The target, an IS3/IS911 family transposase from Enterococcaceae, or possibly one domain of it: MTQRYNQETRELVLQLNEQGQSVPSLAREYGISEATIYNWKKEYTPDEETGKSQADLRQMEKEMHRLRQENDILKKAITIFTKE

The starting antibody Fv: VH: DVQLQESGPSLVKPSQTLSLTCSVTGDSFSSDSWSWIRKFPGNRLEYMGFVSDNGTTYYNPSLKSRISITRDTSKNQYYLDLNSVTTEDTATYYCANLRLDYWGQGTLVTVSA VL: DIVLTQSPATLSVTPGNSVSLSCRASQSVSKNLHWYQQKSHESPRLLIKYTSELQSGIPSRFSGSGSGTDFTLSINSVETEDFGMYFCQQDKFNPYTFGGGTKLEIK

Predicted structure:
């Protein structure tokens, strides 16, 4: 609940900022620190070349790590089934 | 308390880059965002932009292709670079925090051939 | 950009009298309107933040009011140290913008 609500609020605040509202004004209106909003801007703004934000890259790294672990498990299983 | 002091050349030639330094004392440099503002002859004030504590910048669209604001946390300093100046850039330049409640003394920069 | 129009451009007053300075925004800035004083050869000094909040260290003869597009700075019983320039500034929208100023001078 808290994390889901923060995501919706974050997305709205960043949208309003991109549309022209200042960070201090948004911080005061929504009761969020300015530092938090600037960290959100840094973390969630897509890179112009790749289209991926820092948050996107972290999620992709987590998924890569999970897939590598699954691949290692499958490689071990193949070795077991192909032994003589 | 926070104290701010601008420094840099008072005279710059047209087409050159205007470079100013703001030195901050009295508080942690890394915990605030820092702005540049200028006052033209005739008392017109223009907000130029800021750099935040995490390095995020905002530049007034009127200046965005010419302006760069950077910081050096180890020296408690932040910097203004304004490229390709003309005589219309003659002004008193101030550094300030983001909320504009702490201002430096200002430094007059004249752009003249 | 949000245009802030200050009036009058110059206001002449005898010390002891009260004055009001006007600031009008081209669109609503809610309560995000601040007032500064700048005396000759000094940097701007914040007087009033968020329309009506008196900055610490500022005499109580200064007060502010308004909302949206119409804002007023009032000085009750002007003192000789109050002469100088007064600017309004909005920070609801980027870029921040300033009014053109009102010069308060001795009559």
């Amino acid at each position: 609940m808290t994390q889901r609500y923060n995501q919706e609020t974050r997305e709205l605040v960043l949208q309003l900022n991109e549309q022209g509202q200042s960070v201090p004004s948004l911080a005061r209106e929504y009761g969020i620190s300015e530092a938090t909003i600037y960290n959100w801007k840094k973390e969630y703004t897509p890179d112009e070349e790749t289209g991926k934000s820092q948050a996107d890259l972290r999620q992709m790294e987590k998924e890569m790590h999970r897939l590598r672990q699954e691949n290692d498990i499958l490689k071990k299983a193949i070795t077991i089934f192909t032994k003589e | 308390d926070v104290q701010l002091q601008e420094s840099g050349p008072s005279l710059v030639k047209p087409s050159q880059t205007l470079s100013l330094t703001c030195s901050v004392t009295g508080d942690s440099f890394s915990s605030d965002s820092w702005s540049w503002i200028r006052k033209f002859p005739g008392n017109r004030l223009e907000y130029m932009g800021f750099v935040s504590d995490n390095g995020t910048t905002y530049y007034n669209p009127s200046l965005k292709s010419r302006i760069s604001i950077t910081r050096d946390t180890s020296k408690n300093q932040y910097y203004l670079d304004l490229n390709s100046v003309t005589t219309e850039d003659t002004a008193t330049y101030y550094c300030a925090n983001l909320r504009l409640d702490y201002w430096g003394q200002g430094t007059l920069v004249t752009v003249s051939a | 950009d949000i245009v802030l129009t200050q009036s009058p451009a110059t206001l002449s007053v005898t010390p002891g009298n009260s004055v009001s300075l006007s600031c009008r925004a081209s669109q609503s800035v809610s309560k995000n309107l601040h007032w500064y004083q700048q005396k000759s050869h000094e940097s701007p000094r914040l007087l009033i933040k968020y329309t009506s909040e008196l900055q610490s260290g500022i005499p109580s003869r200064f007060s502010g009011s308004g909302s949206g597009t119409d804002f007023t700075l009032s000085i009750n019983s002007v003192e000789t140290e109050d002469f100088g320039m007064y600017f309004c500034q909005q920070d609801k929208f980027n870029p921040y913008t300033f009014g053109g100023g009102t010069k308060l001078e001795i009559k």

The site ran from a helical N17 through the G20–S22 loop to helical stretches carrying P24, S25 and R28, then E34, Y38, N39, K41 and K42. Target residues have no prefix here, H: and L: mark the antibody's heavy and light chains, and numbering is sequential along each chain. At the start, CDR-H2 surrounded Y38, CDR-H3 met P24, Y38 and E34, CDR-L2 faced R28, and CDR-L3 lay along the loop. All the structures and binding effects described here were computed, not measured.

The first trial, H:D53G + L:Y50D + L:K92N, was predicted to destabilize the complex. H:G53 gave up a marginal touch on A35, while L:N92 kept the backbone hydrogen bond to S22 and added one to S25. L:D50 replaced an aromatic contact with R28 by a salt bridge, and L:N32 gained a hydrogen bond to that arginine, but the existing bridge from L:E53 disappeared. The new carboxylate may simply have displaced the old one, though no single substitution could be blamed.

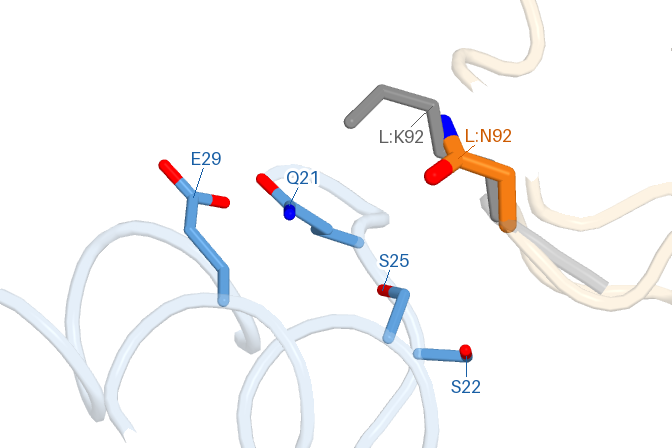
L:K92N beside Q21, S22, S25 and E29, with the old side chain gray, the new one orange and target residues blue. Throughout, dashed lines are the polar contacts of just the one model drawn; the description keeps to bonds found in a majority of the models.

H:T56L, made on the starting design, gave a better predicted binder. The threonine in CDR-H2 had reached only Y38, whereas leucine lay against Y38, K41 and K42. Lysines offer a long hydrocarbon stem beneath their charge, and the extra reach probably let this position cover more of that surface. This design became the running best.

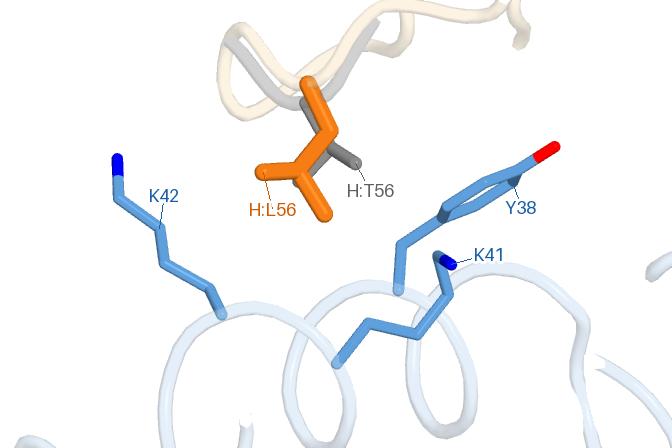
H:T56L with Y38, K41 and K42.

With H:N54H + L:Y50F, the prediction was for a strongly destabilized complex. The variant could not be placed reliably on the target, so its contacts were unknown. H:N54 had hydrogen-bonded to the Y38 backbone, N39 and K42, an arrangement that a bulkier imidazole might not reproduce. L:Y50F removed only a hydroxyl from the ring beside R28, making the histidine the likelier, though unproven, cause.

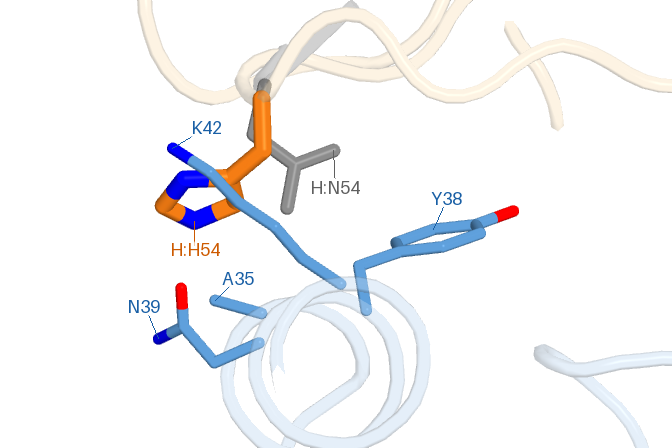
H:N54H among A35, Y38, N39 and K42.

H:S52L + H:N54Y produced a far poorer predicted binder, again without a trustworthy pose. Both original CDR-H2 side chains were small and sat against Y38. Enlarging them together plausibly crowded that ring, besides removing the asparagine's amide.

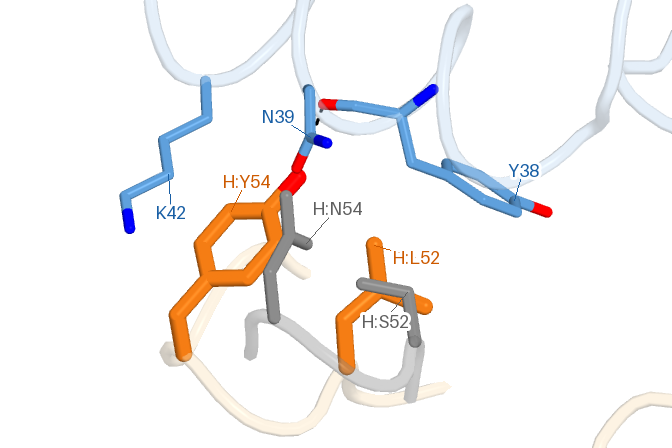
H:N54Y and H:S52L near Y38, N39 and K42.

The next trial combined H:S33Y + L:D91N and was predicted to destabilize the complex severely. No dependable binding mode emerged. H:S33, in CDR-H1, had only grazed Y38, and there may have been no room for a tyrosine. L:D91, in CDR-L3, had bonded to S22 through backbone, which asparagine could in principle preserve, but the two effects were not separated.

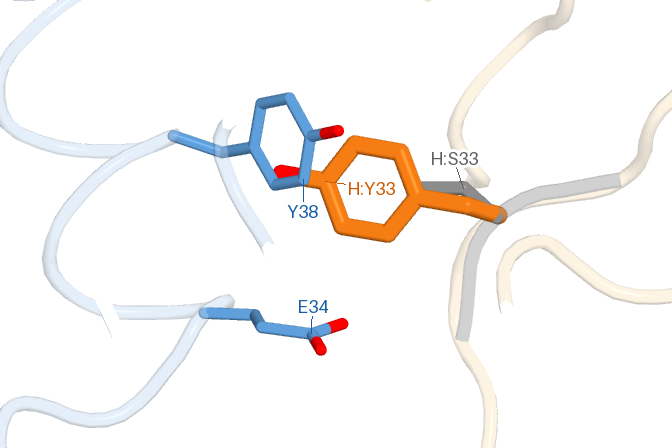
H:S33Y near E34 and Y38, with the variant superimposed on the earlier design's pose.

H:R99H + L:N94E was predicted to stabilize the complex. In CDR-H3, the arginine's salt bridge to E34 became a histidine hydrogen bond, and the ring also touched P24. In CDR-L3, glutamate kept the asparagine's backbone hydrogen bond to G20 and its contact with S22. These modest differences did not show which substitution mattered, and both were carried forward in the running best.

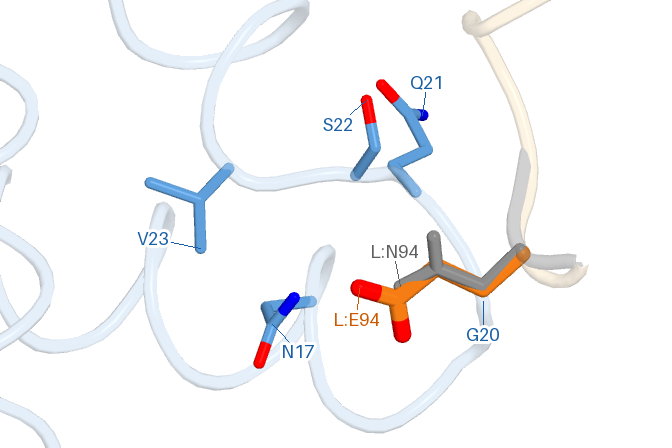
L:N94E alongside N17, G20, Q21, S22 and V23.

Adding H:F50P + L:K92Y + L:Y96F gave a better predicted binder. L:K92 had offered just a backbone hydrogen bond to S22. Tyrosine retained it, lay against Q21 and S25, hydrogen-bonded to Q21 and added backbone-mediated bonds to S22 and S25. L:F96 contacted P24, a natural partner for a nonpolar ring, where the tyrosine had contacted S22, and L:E94 gained a hydrogen bond to N17.

There were losses too: H:P50 gave up the phenylalanine's contact with Y38, H:H99 left P24, and L:F93 eased away from Q21. A closer fit of CDR-L3 plausibly outweighed these, although the credit belonged to the set. All three substitutions entered the running best.

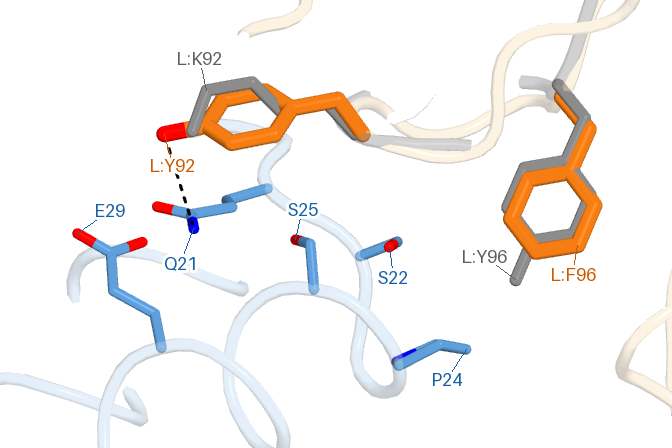
L:K92Y and L:Y96F with Q21, S22, P24, S25 and E29.

H:H99R + L:E94L was a much poorer predicted binder and could not be positioned with confidence. The histidine's hydrogen bond to E34 and the glutamate's to N17 were both at stake. Arginine had been accommodated at H:99 in earlier designs, so suspicion fell more on leucine, which has no polar group to offer N17. The surroundings had changed since then, however, leaving that an inference.

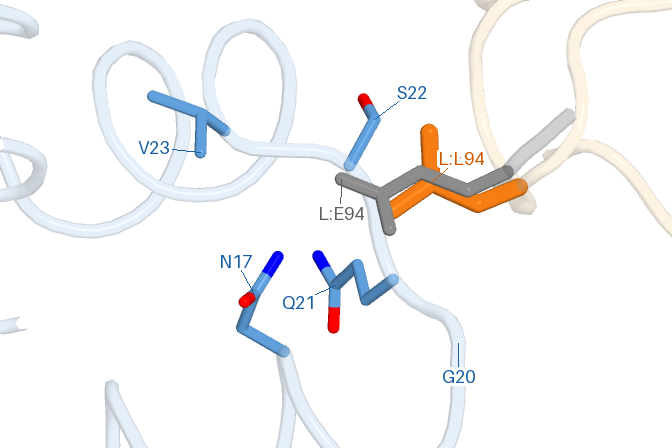
L:E94L near N17, G20, Q21, S22 and V23, with the variant overlaid on the earlier design's pose.

H:S52D + L:Y50E was predicted to destabilize the complex. L:E50 stayed against R28 and formed a salt bridge with it, and H:D52 still touched Y38. Nearby, however, H:N54 lost its contact and hydrogen bond with Y38 and its hydrogen bond to K42. A charge at H:52 may have unsettled CDR-H2, and as in the first trial, an acid at L:50 came with no net benefit.

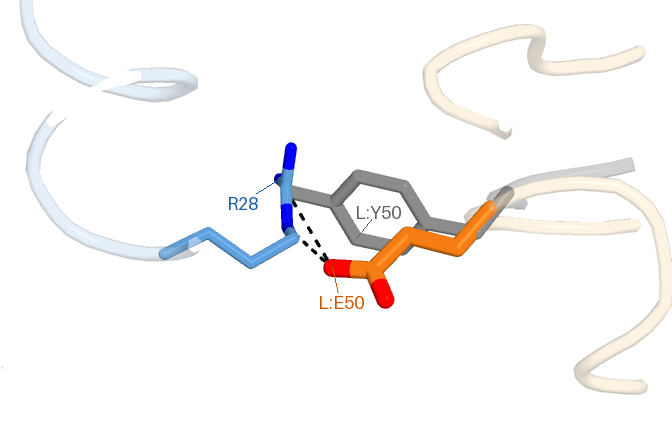
L:Y50E facing R28.

On its own, L:E94T yielded a poorer predicted binder. Threonine kept the main-chain bond to G20 and the contact with S22, and even added a hydrogen bond to the G20 backbone, while L:F96 picked up S22. What vanished was the hydrogen bond to N17. The shorter side chain apparently could not reach it, which suggested that glutamate's length and polar tip were both useful here.

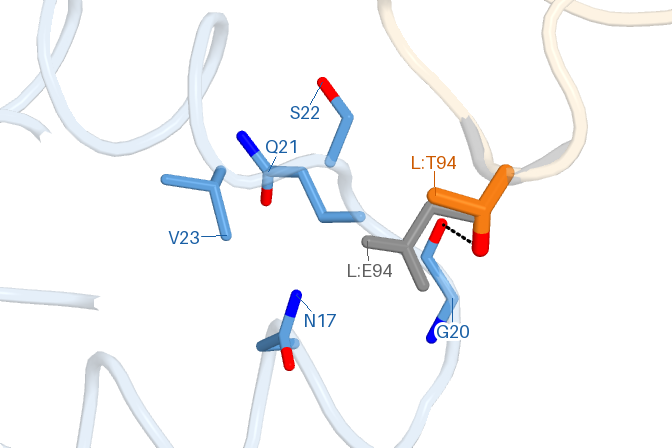
L:E94T with N17, G20, Q21, S22 and V23.

H:S33A + L:D91T left predicted binding essentially unchanged. Alanine settled against Y38, and the neighbouring H:D32 gained contacts with E34, A35 and Y38. L:T91 preserved the backbone hydrogen bond to S22, but L:Y92 lost its supplementary bonds to S22 and S25. Heavy-chain gains may have offset light-chain losses, and the running best stayed as it was.

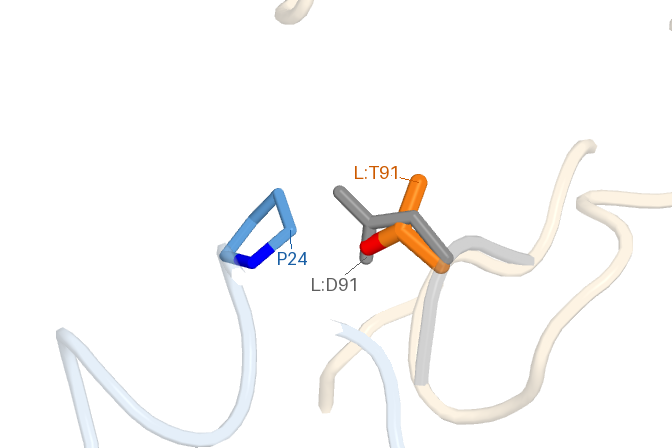
L:D91T beside P24.

H:L56N + L:D91S was predicted neither to stabilize nor to destabilize the complex appreciably, and was not kept. Asparagine still covered Y38 and K41 but not K42, and H:N54 lost its hydrogen bond to K42. Meanwhile H:S33 moved against Y38 and hydrogen-bonded to it, and L:S91 maintained the bond to S22. A polar residue was thus tolerated at H:56, at least in this pairing, and L:91 did not seem to need its charge.

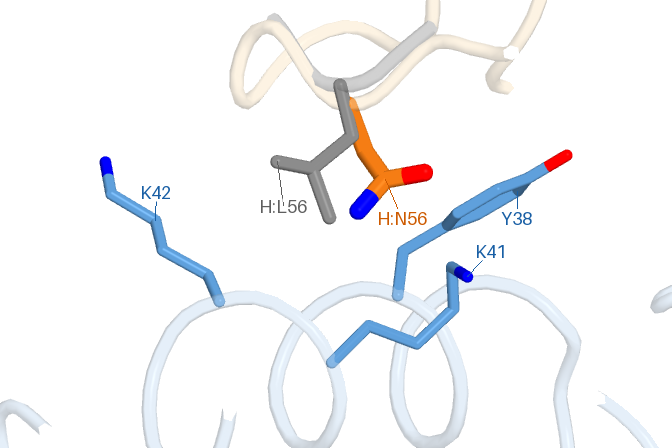
H:L56N against Y38, K41 and K42.

Predicted binding fell with H:N54Q + H:H99N. H:N99 still hydrogen-bonded to E34, though without the ring's snug contact. H:Q54 lost the asparagine's hydrogen bonds and only brushed N39 and K42, and L:Y92 also lost a bond to S22. Glutamine carries the same amide one carbon farther out, so the loss at H:54 pointed to a need for precise geometry, even if H:99 shared the cost.

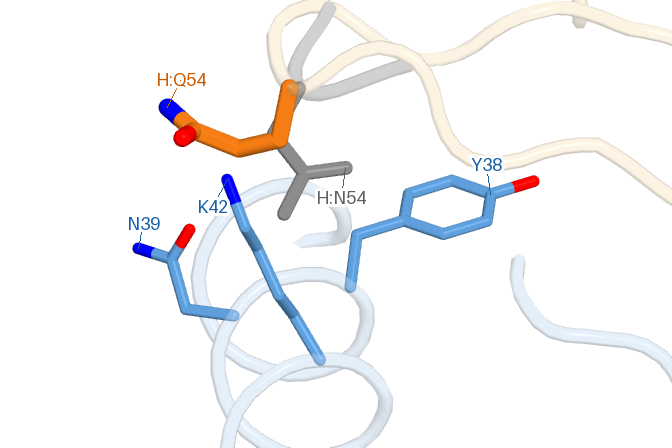
H:N54Q near Y38, N39 and K42.

H:L56I gave about as good a predicted binder as the running best, without replacing it. Isoleucine contacted Y38, K41 and K42 just as leucine had, so the position of the branch seemed to matter little on this surface.

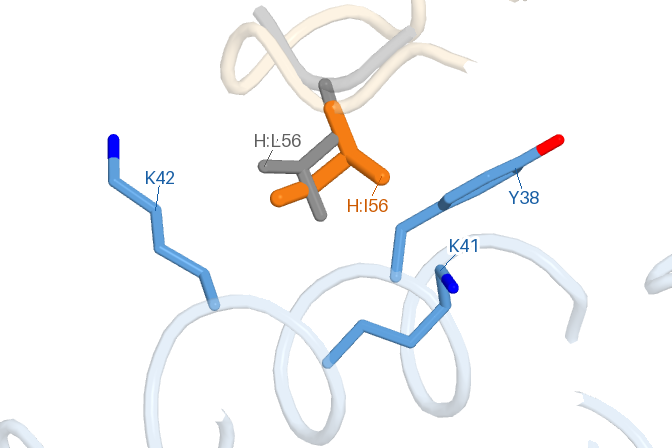
H:L56I with Y38, K41 and K42.

H:L56F likewise made no clear difference to the predicted stability of the complex, and leucine remained. The ring lay against Y38 and K41 without engaging K42. Leucine, isoleucine, phenylalanine and asparagine had all reached K41, which the original threonine had not, so that contact looked more relevant than hydrophobicity alone or contact with K42.

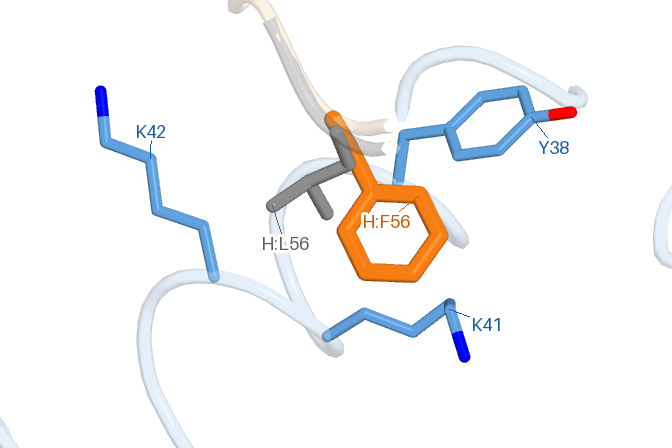
H:L56F alongside Y38, K41 and K42.

L:D91R + L:Y92W was predicted to destabilize the complex greatly. Both positions retained a backbone hydrogen bond to S22, and tryptophan still covered Q21 and S25, but the tyrosine's bond to Q21 and its additional bonds to S22 and S25 were gone. Those losses did not obviously account for so large a drop. A long, positive arginine near P24, where smaller residues had been tolerated, may have contributed.

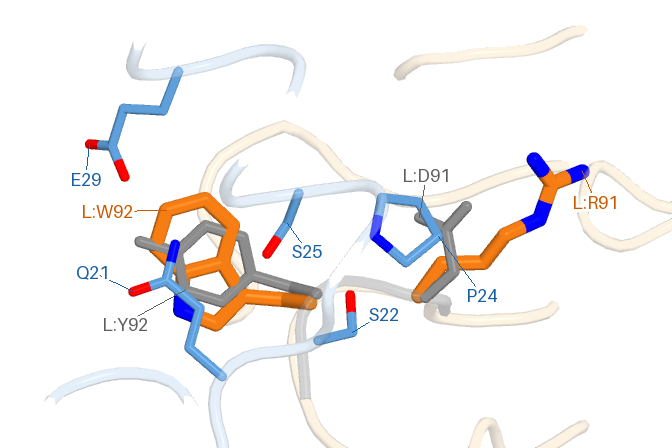
L:Y92W and L:D91R with Q21, S22, P24, S25 and E29.

L:F93N + L:E94Y made a far poorer predicted binder, whose placement on the target was uncertain. L:F93 had only skimmed G20, Q21 and S22, though it might have helped shape CDR-L3. Tyrosine at L:94 replaced the carboxylate that bonded to N17 with a bulky ring. The outcome agreed with the other departures from glutamate, without isolating that substitution.

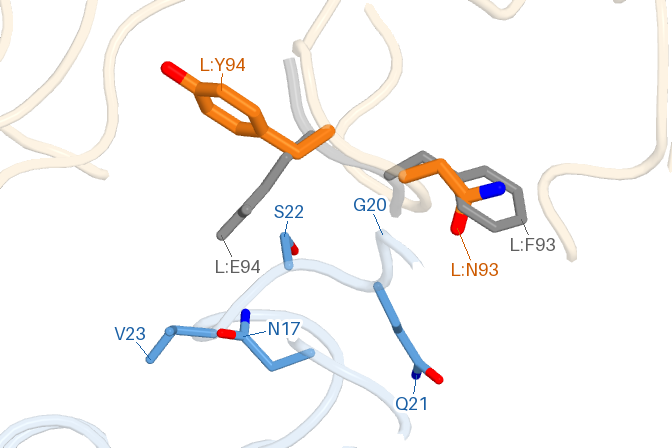
L:E94Y and L:F93N near N17, G20, Q21, S22 and V23, with the variant superimposed on the earlier design's pose.

L:Y92P alone was predicted to destabilize the complex. Proline preserved the main-chain pairing with S22 but lost the tyrosine's other contacts, and a renewed contact between L:F93 and Q21 did not compensate. This supported a contribution from the tyrosine side chain across Q21 and S25, although proline could also have constrained the loop.

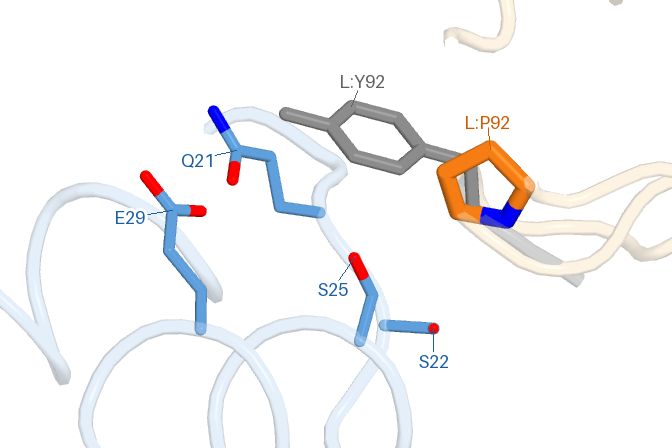
L:Y92P beside Q21, S22, S25 and E29.

The best design overall was the one reached in the seventh trial, carrying H:F50P + H:T56L + H:R99H + L:K92Y + L:N94E + L:Y96F. It was a far better predicted binder than the starting Fv, with an interface modelled at moderate confidence.

Its sequence: VH: DVQLQESGPSLVKPSQTLSLTCSVTGDSFSSDSWSWIRKFPGNRLEYMGPVSDNGLTYYNPSLKSRISITRDTSKNQYYLDLNSVTTEDTATYYCANLHLDYWGQGTLVTVSA VL: DIVLTQSPATLSVTPGNSVSLSCRASQSVSKNLHWYQQKSHESPRLLIKYTSELQSGIPSRFSGSGSGTDFTLSINSVETEDFGMYFCQQDYFEPFTFGGGTKLEIK

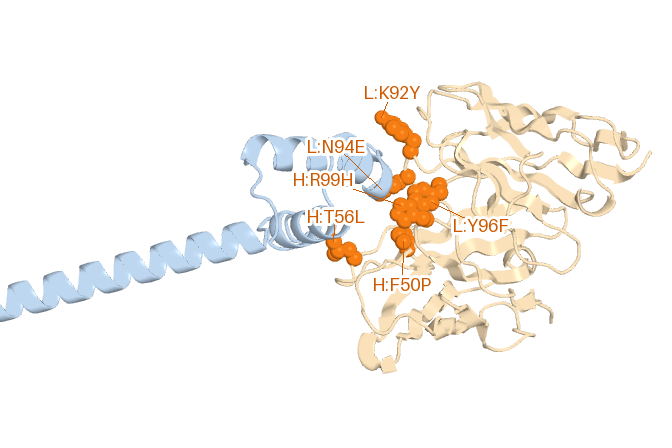
The whole final complex, with the target pale blue, the binder pale orange and side chains that differ from the start shown as orange spheres.

On this target, the predictions favored a binder that held both the G20–S22 loop and the helix around Y38. Along the loop, CDR-L3 supplied backbone hydrogen bonds, reinforced by tyrosine at L:92 across Q21 and S25 and glutamate at L:94 reaching N17. Those preferences had support from single substitutions. L:91 tolerated aspartate, serine or threonine, while L:F96 and H:L98 provided nonpolar cover for P24.

Around Y38, the predictions favored the compact amide of asparagine at H:54, small residues at H:33 and H:52, and a side chain at H:56 able to reach K41, with leucine, isoleucine and phenylalanine equally suitable. E34 was served by histidine as a hydrogen-bonding partner at H:99, and R28 by the ring of L:Y50 together with the charge of L:E53.

The changes to avoid, by these predictions, were replacing L:E94 or L:Y92, adding bulk at H:33, H:52, H:54 or L:91, and placing an acid at H:52 or L:50. The warnings about bulk and acids rested on combined substitutions, so they applied less certainly to any one position.